# Designing a minibinder for a CobQ/CobB/MinD/ParA domain

The target is a CobQ/CobB/MinD/ParA nucleotide binding domain-containing protein from Nitrobacteraceae.

Target sequence: MHSKPVIFVVGADKGGVGKTTVTRAFLDFLDARGVSNRAFDTENEVAEGVRKRFFPERTEIVNLRDSDDQMKVFDTISGATATVIDVRAGLLSPTRQLLEDIGFLDPSRFGITIMHVLGNNQASIDELAPVAQKIAGMRHIAIGNHINDTKFAFPAGAVKIPMLSAKASEAVDRFNSGFAAFGANNQLAVLSGTVKKWLKDVFTEFDRVKLP

Starting binder: SDLKELIKALIRGKNFPSVAVVILAELKKNGDEELLRSLVDFFKQFGEAEIRKEAEEDEDETEEELEAELAELDEIIAYLNKEAEEFLEALKNQ

Backbone model:
């Protein structure tokens, strides 16, 4: 039997970093590696289902400050190897404290990995040290997401998500599914091939840092 | 001290890129090249020790995987040193 259940918190304290792309690719990765998983989306105040619409059958929208929603997340944790929580922009640090207060951040009972998404800017990089201080001792993976074609360099060792072309990204978004499902759809052969290649490159980066 | 304890915690959390960022942030605050060298040496020494310890505890880890992890640490340290050199050179030219 494998180790204890693992909680993956995907987030950033800065907006505009393309966090949704990372969450979507990670869910596809877990599926590709045969890792049972469930997803929770804490974005409950903007366009409903923004992240849920890509994985509607296993994504639940939650408010982690609500005790009923806390039970929903906690009660299902043993039902899957991975529980992926996509936290609202600006809430990565406060969510860590909340999860600690309610007993979700207990390393003896749960594996915990913080997937810290960085955008193409220095302000995003500057956030790493203060966040790392607050989550000291927990697994903390820096994920650089190339959301545009700027020549920004992420710190060495960070996961590097290559830019997906705007045309491919828009096509996947209109498809309302994961990247793997779009890549398997042969109706748009060139764009599907582009997404397949991009996703394979992303999976290589996730494998390099030994995710999950 | 407090900074070295943070570095240990980051390494145990497998967030090696953040160690480089933390050390660079400290250099940018104080310009202390001696402290920089001390922290880089500590990062390398403690980082290698933790990588080797975890490899010994993981029955499935190969020697190739261990060597790759150590090489990645060296890459991160090279990045840190390059960024530190660029910052210190920029200070001299102000």
């Amino acid at each position: 039997m494998h180790s204890k259940p693992v909680i993956f918190v995907v987030g950033a304290d800065k907006g505009g970093v393309g966090k949704t792309t990372v969450t979507r690719a990670f869910l596809d990765f877990l599926d590709a590696r045969g890792v049972s998983n469930r997803a929770f989306d804490t974005e409950n105040e903007v366009a409903e289902g923004v992240r849920k619409r890509f994985f509607p059958e296993r994504t639940e929208i939650v408010n982690l400050r609500d005790s009923d929603d806390q039970m929903k997340v906690f009660d299902t944790i043993s039902g899957a190897t991975a529980t992926v929580i996509d936290v609202r922009a600006g809430l990565l640090s406060p969510t860590r404290q909340l999860l600690e207060d309610i007993g979700f951040l207990d390393p003896s009972r749960f594996g915990i990995t913080i997937m810290h998404v960085l955008g193409n800017n220095q302000a995003s990089i500057d956030e790493l040290a203060p966040v790392a201080q607050k989550i000291a001792g927990m697994r903390h993976i820096a994920i650089g997401n190339h959301i545009n074609d700027t020549k920004f360099a992420f710190p060495a060792g960070a996961v590097k998500i290559p830019m997906l072309s705007a045309k491919a990204s828009e096509a996947v978004d209109r498809f309302n599914s994961g990247f793997a499902a779009f890549g398997a759809n042969n109706q748009l052969a060139v764009l599907s091939g582009t997404v397949k290649k991009w996703l394979k490159d992303v999976f290589t980066e996730f494998d390099r840092v030994k995710l999950p | 001290s407090d900074l070295k304890e943070l570095i240990k915690a980051l390494i145990r959390g497998k967030n090696f890129p953040s160690v480089a960022v933390v050390i660079l942030a400290e250099l940018k605050k104080n310009g202390d090249e001696e402290l920089l060298r001390s922290l880089v040496d500590f990062f390398k020494q403690f980082g290698e020790a933790e990588i080797r310890k975890e490899a010994e505890e993981d029955e499935d880890e190969t020697e190739e995987e261990l060597e790759a992890e150590l090489a990645e640490l060296d890459e991160i340290i090279a990045y840190l040193n390059k960024e530190a050199e660029e910052f210190l050179e920029a200070l001299k030219n102000q």

All structures and binding effects here are computed estimates, untested by experiment.

## The first helix and its loop

Binder A9 touches target A136 and shares a backbone hydrogen bond with G137, while binder N15 hydrogen-bonds to target H140. Which is predicted to bind more tightly, the A9Q/N15L candidate or the starting design?

Result: The starting design, by far. The candidate cannot be placed reliably on the target. Crowding at 9 or lost hydrogen bonding at 15 could be responsible.

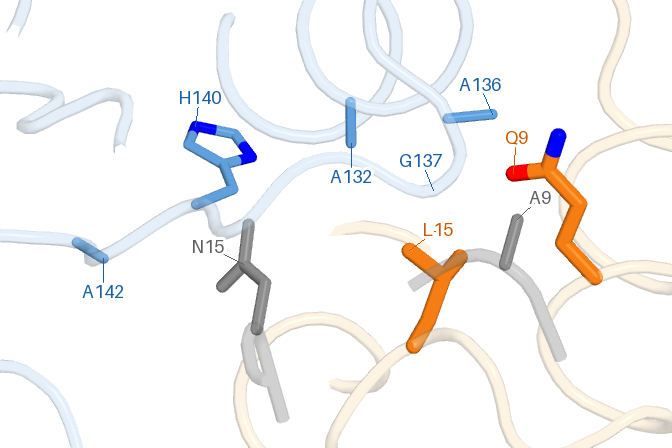
A9Q and N15L overlaid on the earlier pose near target A136, G137 and H140, with old side chains gray, new ones orange and target residues blue. Throughout, dashed lines are the polar contacts of just the one model drawn; the discussion ignores those that don't recur across predictions.

Binder N15 bonds to target H140, and binder I76 rests against target A156 and G157. Can N15Q with I76L be expected to benefit binding?

Result: No, the pair is predicted to be severely detrimental, and no dependable pose emerges. Both substitutions preserve chemical character, so length or shape may matter at either site.

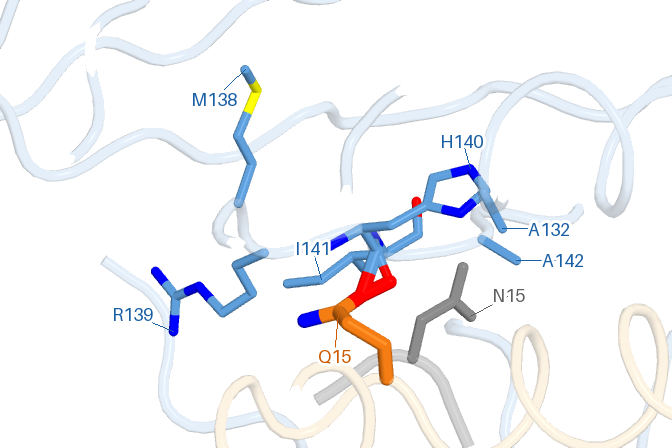
N15Q near target M138, R139 and H140.

Binder G13 makes a backbone hydrogen bond with target H140. Might G13N be expected to bind more poorly?

Result: No, it should bind far better, and it becomes the incumbent. N13 lies against target M138 and bonds to the A136 backbone. Binder N15 trades its H140 side-chain bond for bonds to the target backbone at M138 and H140, and also touches R139. This rearrangement probably secures the loop, though binder V21 loses target P155.

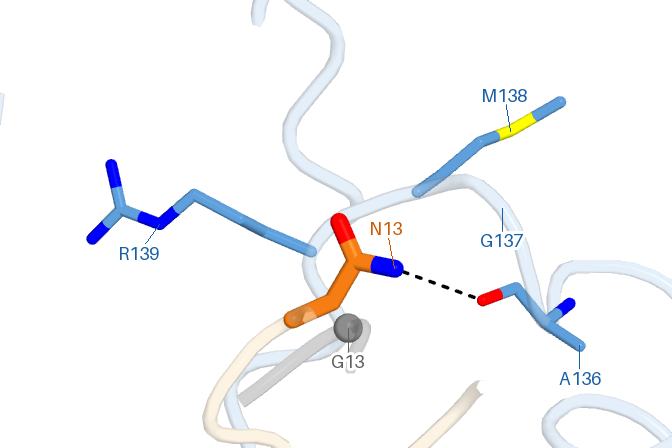
G13N beside target A136, G137 and M138.

## The helical faces

Binder Y79 covers target P155 and A156. What is the predicted consequence of Y79W?

Result: None. Tryptophan covers the same residues, suggesting that either aromatic ring suffices. Tyrosine stays.

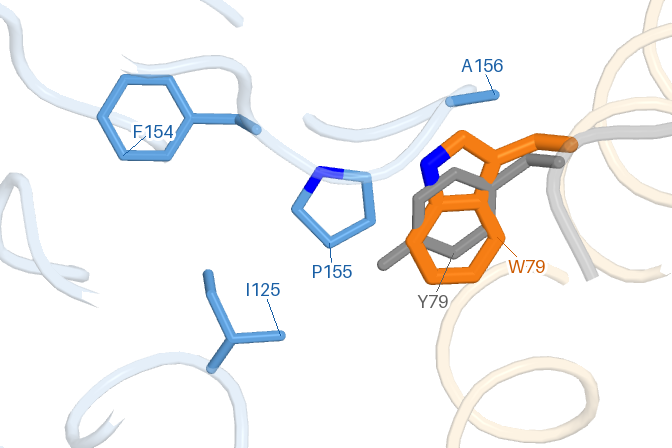
Y79W beside target P155 and A156.

Binder A9 touches target A136, and binder S18 hydrogen-bonds to target H140. Which should bind more tightly, A9T/S18V or the incumbent?

Result: The candidate, and both substitutions carry forward. T9 keeps A136, V18 lies against H140, and binder V21 shifts from target A129 to I125 and P155. Snugger nonpolar packing may outweigh the lost hydrogen bond, but neither substitution can be credited alone.

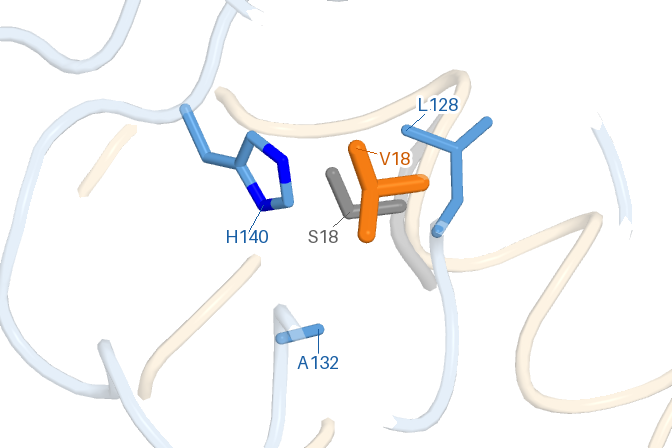
S18V near target L128, A132 and H140.

Binder L10 contacts target A132, while binder K28 only grazes target Q122 and D126. Can L10V with K28Q be considered beneficial in the model?

Result: No, it is strongly detrimental. Neither new residue holds a lasting contact, and the bond to the target M138 backbone passes from binder N15 to N13. Valine may be too short to reach A132, although K28Q could contribute.

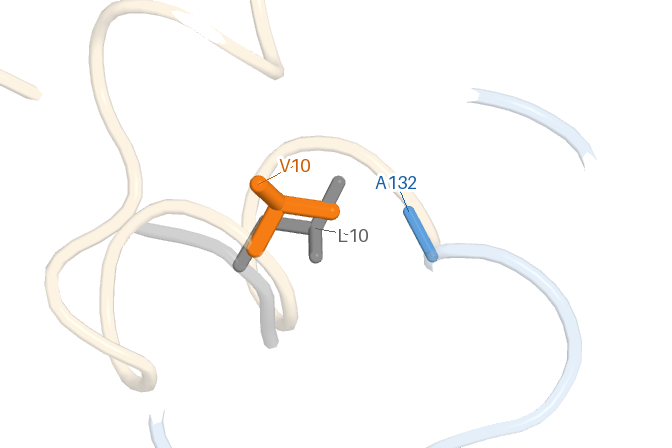
L10V near target A132.

Binder E75 just brushes target A156. Might E75D be expected to weaken binding?

Result: No, predicted binding is similar, and E75 stays. Aspartate keeps the charge and is equally peripheral.

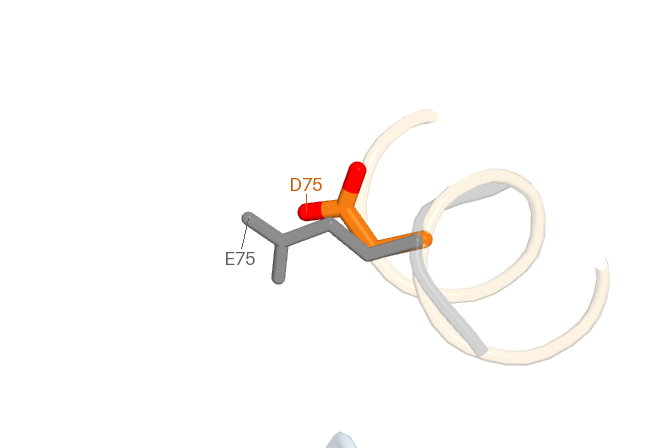
E75D, with no target residue close enough to be drawn.

## The loop region and the charged edge

Binder N13 lies against target M138, and binder E69 forms a salt bridge with target K210. What verdict describes the predicted effect of N13Q with E69I?

Result: Decline, and a steep one. I69 loses the bridge. Q13 bonds to the M138 backbone in place of binder N15, while binder T9 and L10 lose target A136 and A132. The longer amide may displace the first helix, but its effect cannot be separated from the lost charge.

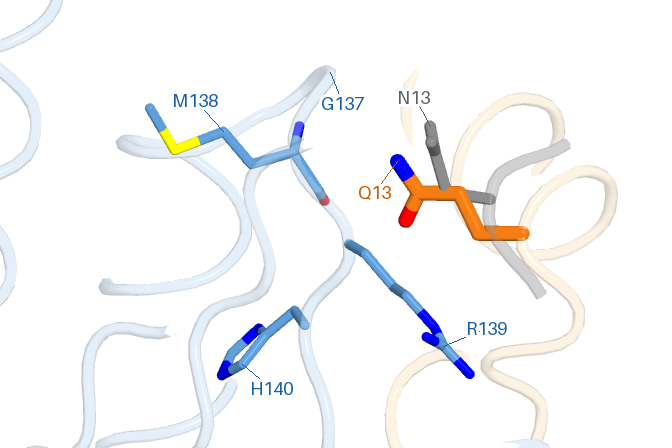
N13Q near target G137, M138 and R139.

Binder D2 has no persistent target contact, and binder P17 sits against target G157. Does the model favor D2P/P17T or the incumbent?

Result: Neither; they look equivalent, so the incumbent stands. P2 remains uninvolved, while T17 touches target P155 and bonds to the A156 backbone, apparently an even trade.

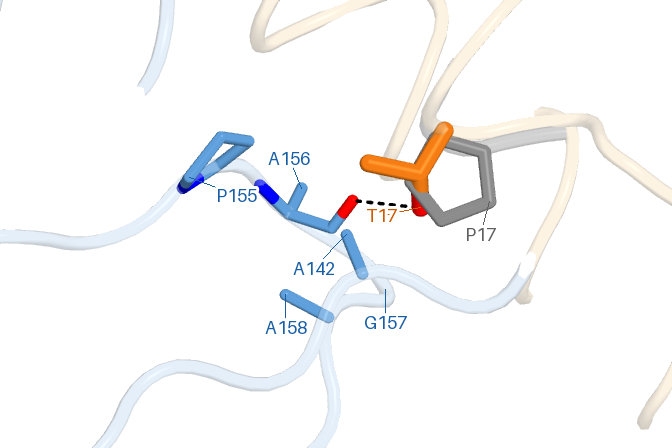
P17T near target P155, A156 and G157.

Binder E69 pairs with target K210, and binder I76 contacts target A156 and G157. Can E69K with I76R be expected to help binding?

Result: No, predicted binding is far worse. K69 loses its partner, R76 keeps A156 but brings positive charge near target R208, and binder E72 loses its bridge to R208. Repulsion from this basic edge is the likely cause.

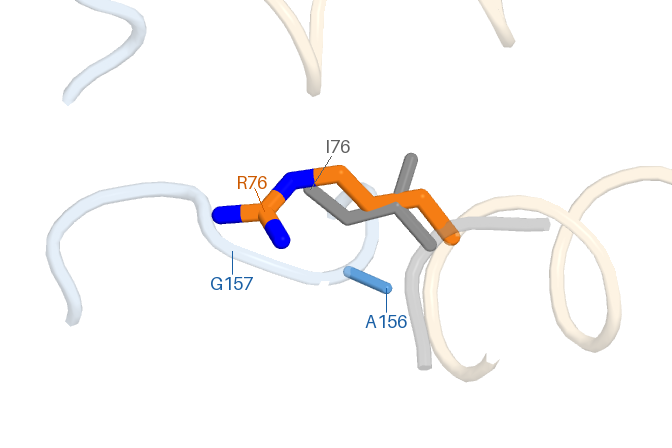
I76R beside target A156 and G157.

Binder I77 makes no regular target contact, while binder Y79 covers target P155 and A156. Might I77V with Y79W be expected to bind more poorly?

Result: No, binding should be similar, and neither is adopted. V77 stays out of the interface, and W79 again reproduces tyrosine's contacts.

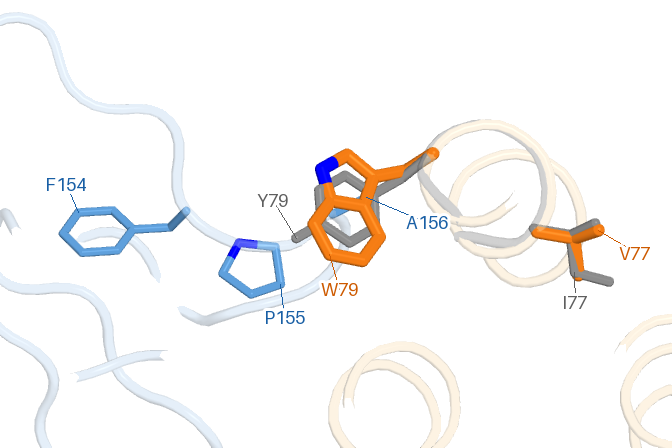
Y79W and I77V, with target F154, P155 and A156.

Binder P17 meets target G157, and binder E75 skims target A156. What do P17Y and E75Y do to predicted binding?

Result: Decline, by a wide margin. The model finds no convincing placement. Since threonine is tolerated at 17, the ring may simply be too large there, though Y75 may share the blame.

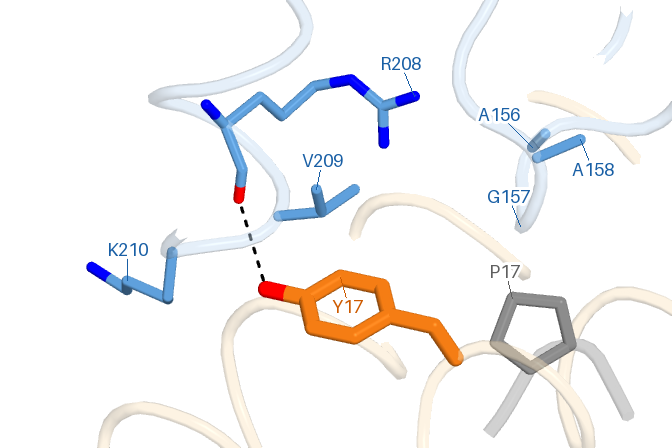
P17Y near target A156, G157 and A158.

## The central strand and the rim

Binder N15 bonds to the target backbone at M138 and H140 and leans on R139 and H140. Which is predicted to bind more tightly, N15A or the incumbent?

Result: The incumbent. Alanine retains only the H140 contact. This lone substitution suggests that asparagine's amide helps anchor the loop to the target's exposed backbone.

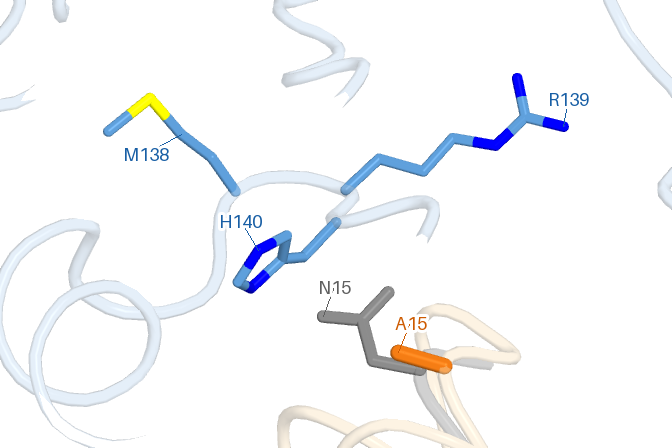
N15A beside target M138, R139 and H140.

Binder K28 lightly touches target Q122 and D126, and binder E69 pairs with target K210. Can K28R with E69N be regarded as a predicted gain?

Result: No, the pair is inconsequential and is not kept. R28 forms a salt bridge with D126, while N69 only brushes K210. The new bridge may offset the lost one, or both may matter little.

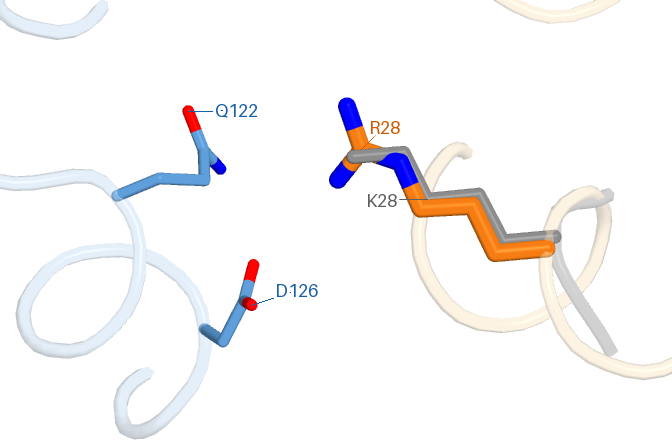
K28R near target Q122 and D126.

Binder N13 rests on target M138, and binder I76 on target A156 and G157. Might N13R with I76L be expected to bind more poorly?

Result: Yes, poorer binding is expected. R13 touches G137 and M138, but L76 loses G157, and binder E72 loses its bridge to target R208. Leucine's different branching may unsettle this edge, though R13 cannot be excluded.

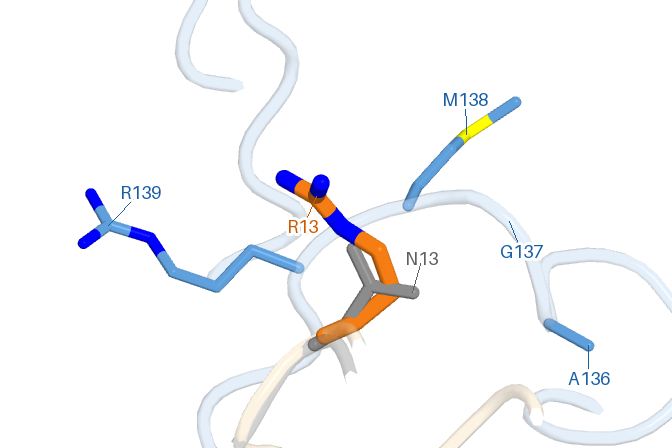
N13R near target G137, M138 and R139.

Binder N15 bonds to the target backbone at M138 and H140, and binder V18 sits against target H140. Which word sums up the predicted effect of N15Q with V18H?

Result: Decline, a large one. H18 hydrogen-bonds to H140 and reaches target A132 and I141. However, Q15 loses the backbone bonds, and binder L10 and N13 lose target A132 and M138. The larger side chains probably gain contacts at their neighbors' expense.

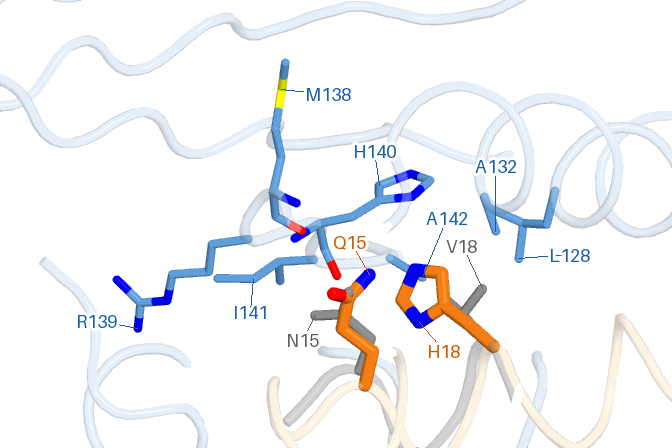
V18H and N15Q around target A132, M138, H140 and I141.

Binder V21 nestles among target I125, L128 and P155, while binder A25 hardly reaches target A129. Which should bind more tightly, V21I/A25R or the incumbent?

Result: Neither, so the incumbent remains. I21 keeps the same partners, and R25 lies along A129 and hydrogen-bonds to target Q133. The contacts do not explain why this brings no gain.

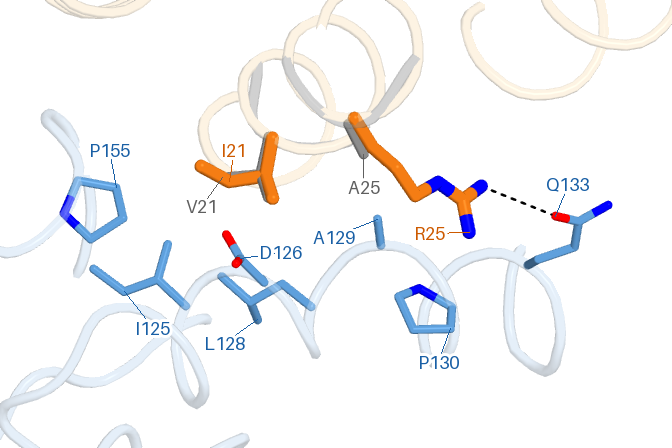
V21I and A25R near target I125, L128, A129, Q133 and P155.

Binder E69 forms a salt bridge with target K210. Can E69D be expected to improve binding?

Result: No, the predicted effect is negligible, and E69 stays. Aspartate preserves the bridge, suggesting that either acid can reach the flexible lysine.

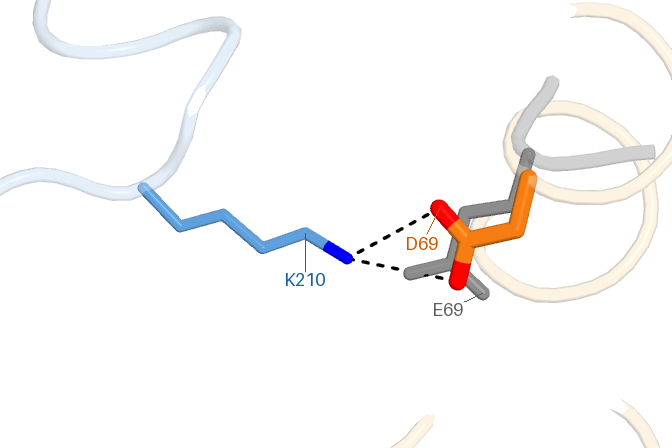
E69D beside target K210.

## The whole interface

The best design carries A9T, G13N and S18V. It has a confidently modeled interface and is predicted to bind far better than the starting design.

Final binder: SDLKELIKTLIRNKNFPVVAVVILAELKKNGDEELLRSLVDFFKQFGEAEIRKEAEEDEDETEEELEAELAELDEIIAYLNKEAEEFLEALKNQ

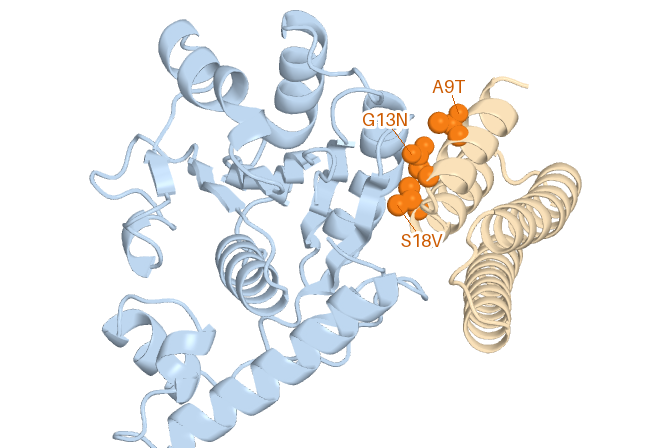
The final complex, with the target pale blue, the binder pale orange and changed side chains as orange spheres.

The predictions favor asparagines at binder positions 13 and 15, the first resting on target M138 and the second hydrogen-bonding to the target backbone at M138 and H140. Every candidate that replaces either asparagine fares worse, although only N15A is tried alone.

Around this loop, they favor compact, largely nonpolar packing: binder T9 on target A136, L10 on A132, V18 on H140, and valine or isoleucine at 21 against I125, L128 and P155. Binder L6 and V22, never varied, contact target Q133 and A129. Along target P155 to G157, the preferred binder residues are proline or threonine at 17, isoleucine at 76 and tyrosine or tryptophan at 79.

Binder acids at 69 and 72 complement target K210 and R208, though the bridge at 69 can be given up when R28 is present. The predictions argue against adding positive charge at this edge and, with the caution that paired substitutions share responsibility, against shortening L10 or placing bulky side chains at binder positions 9, 17 and 18.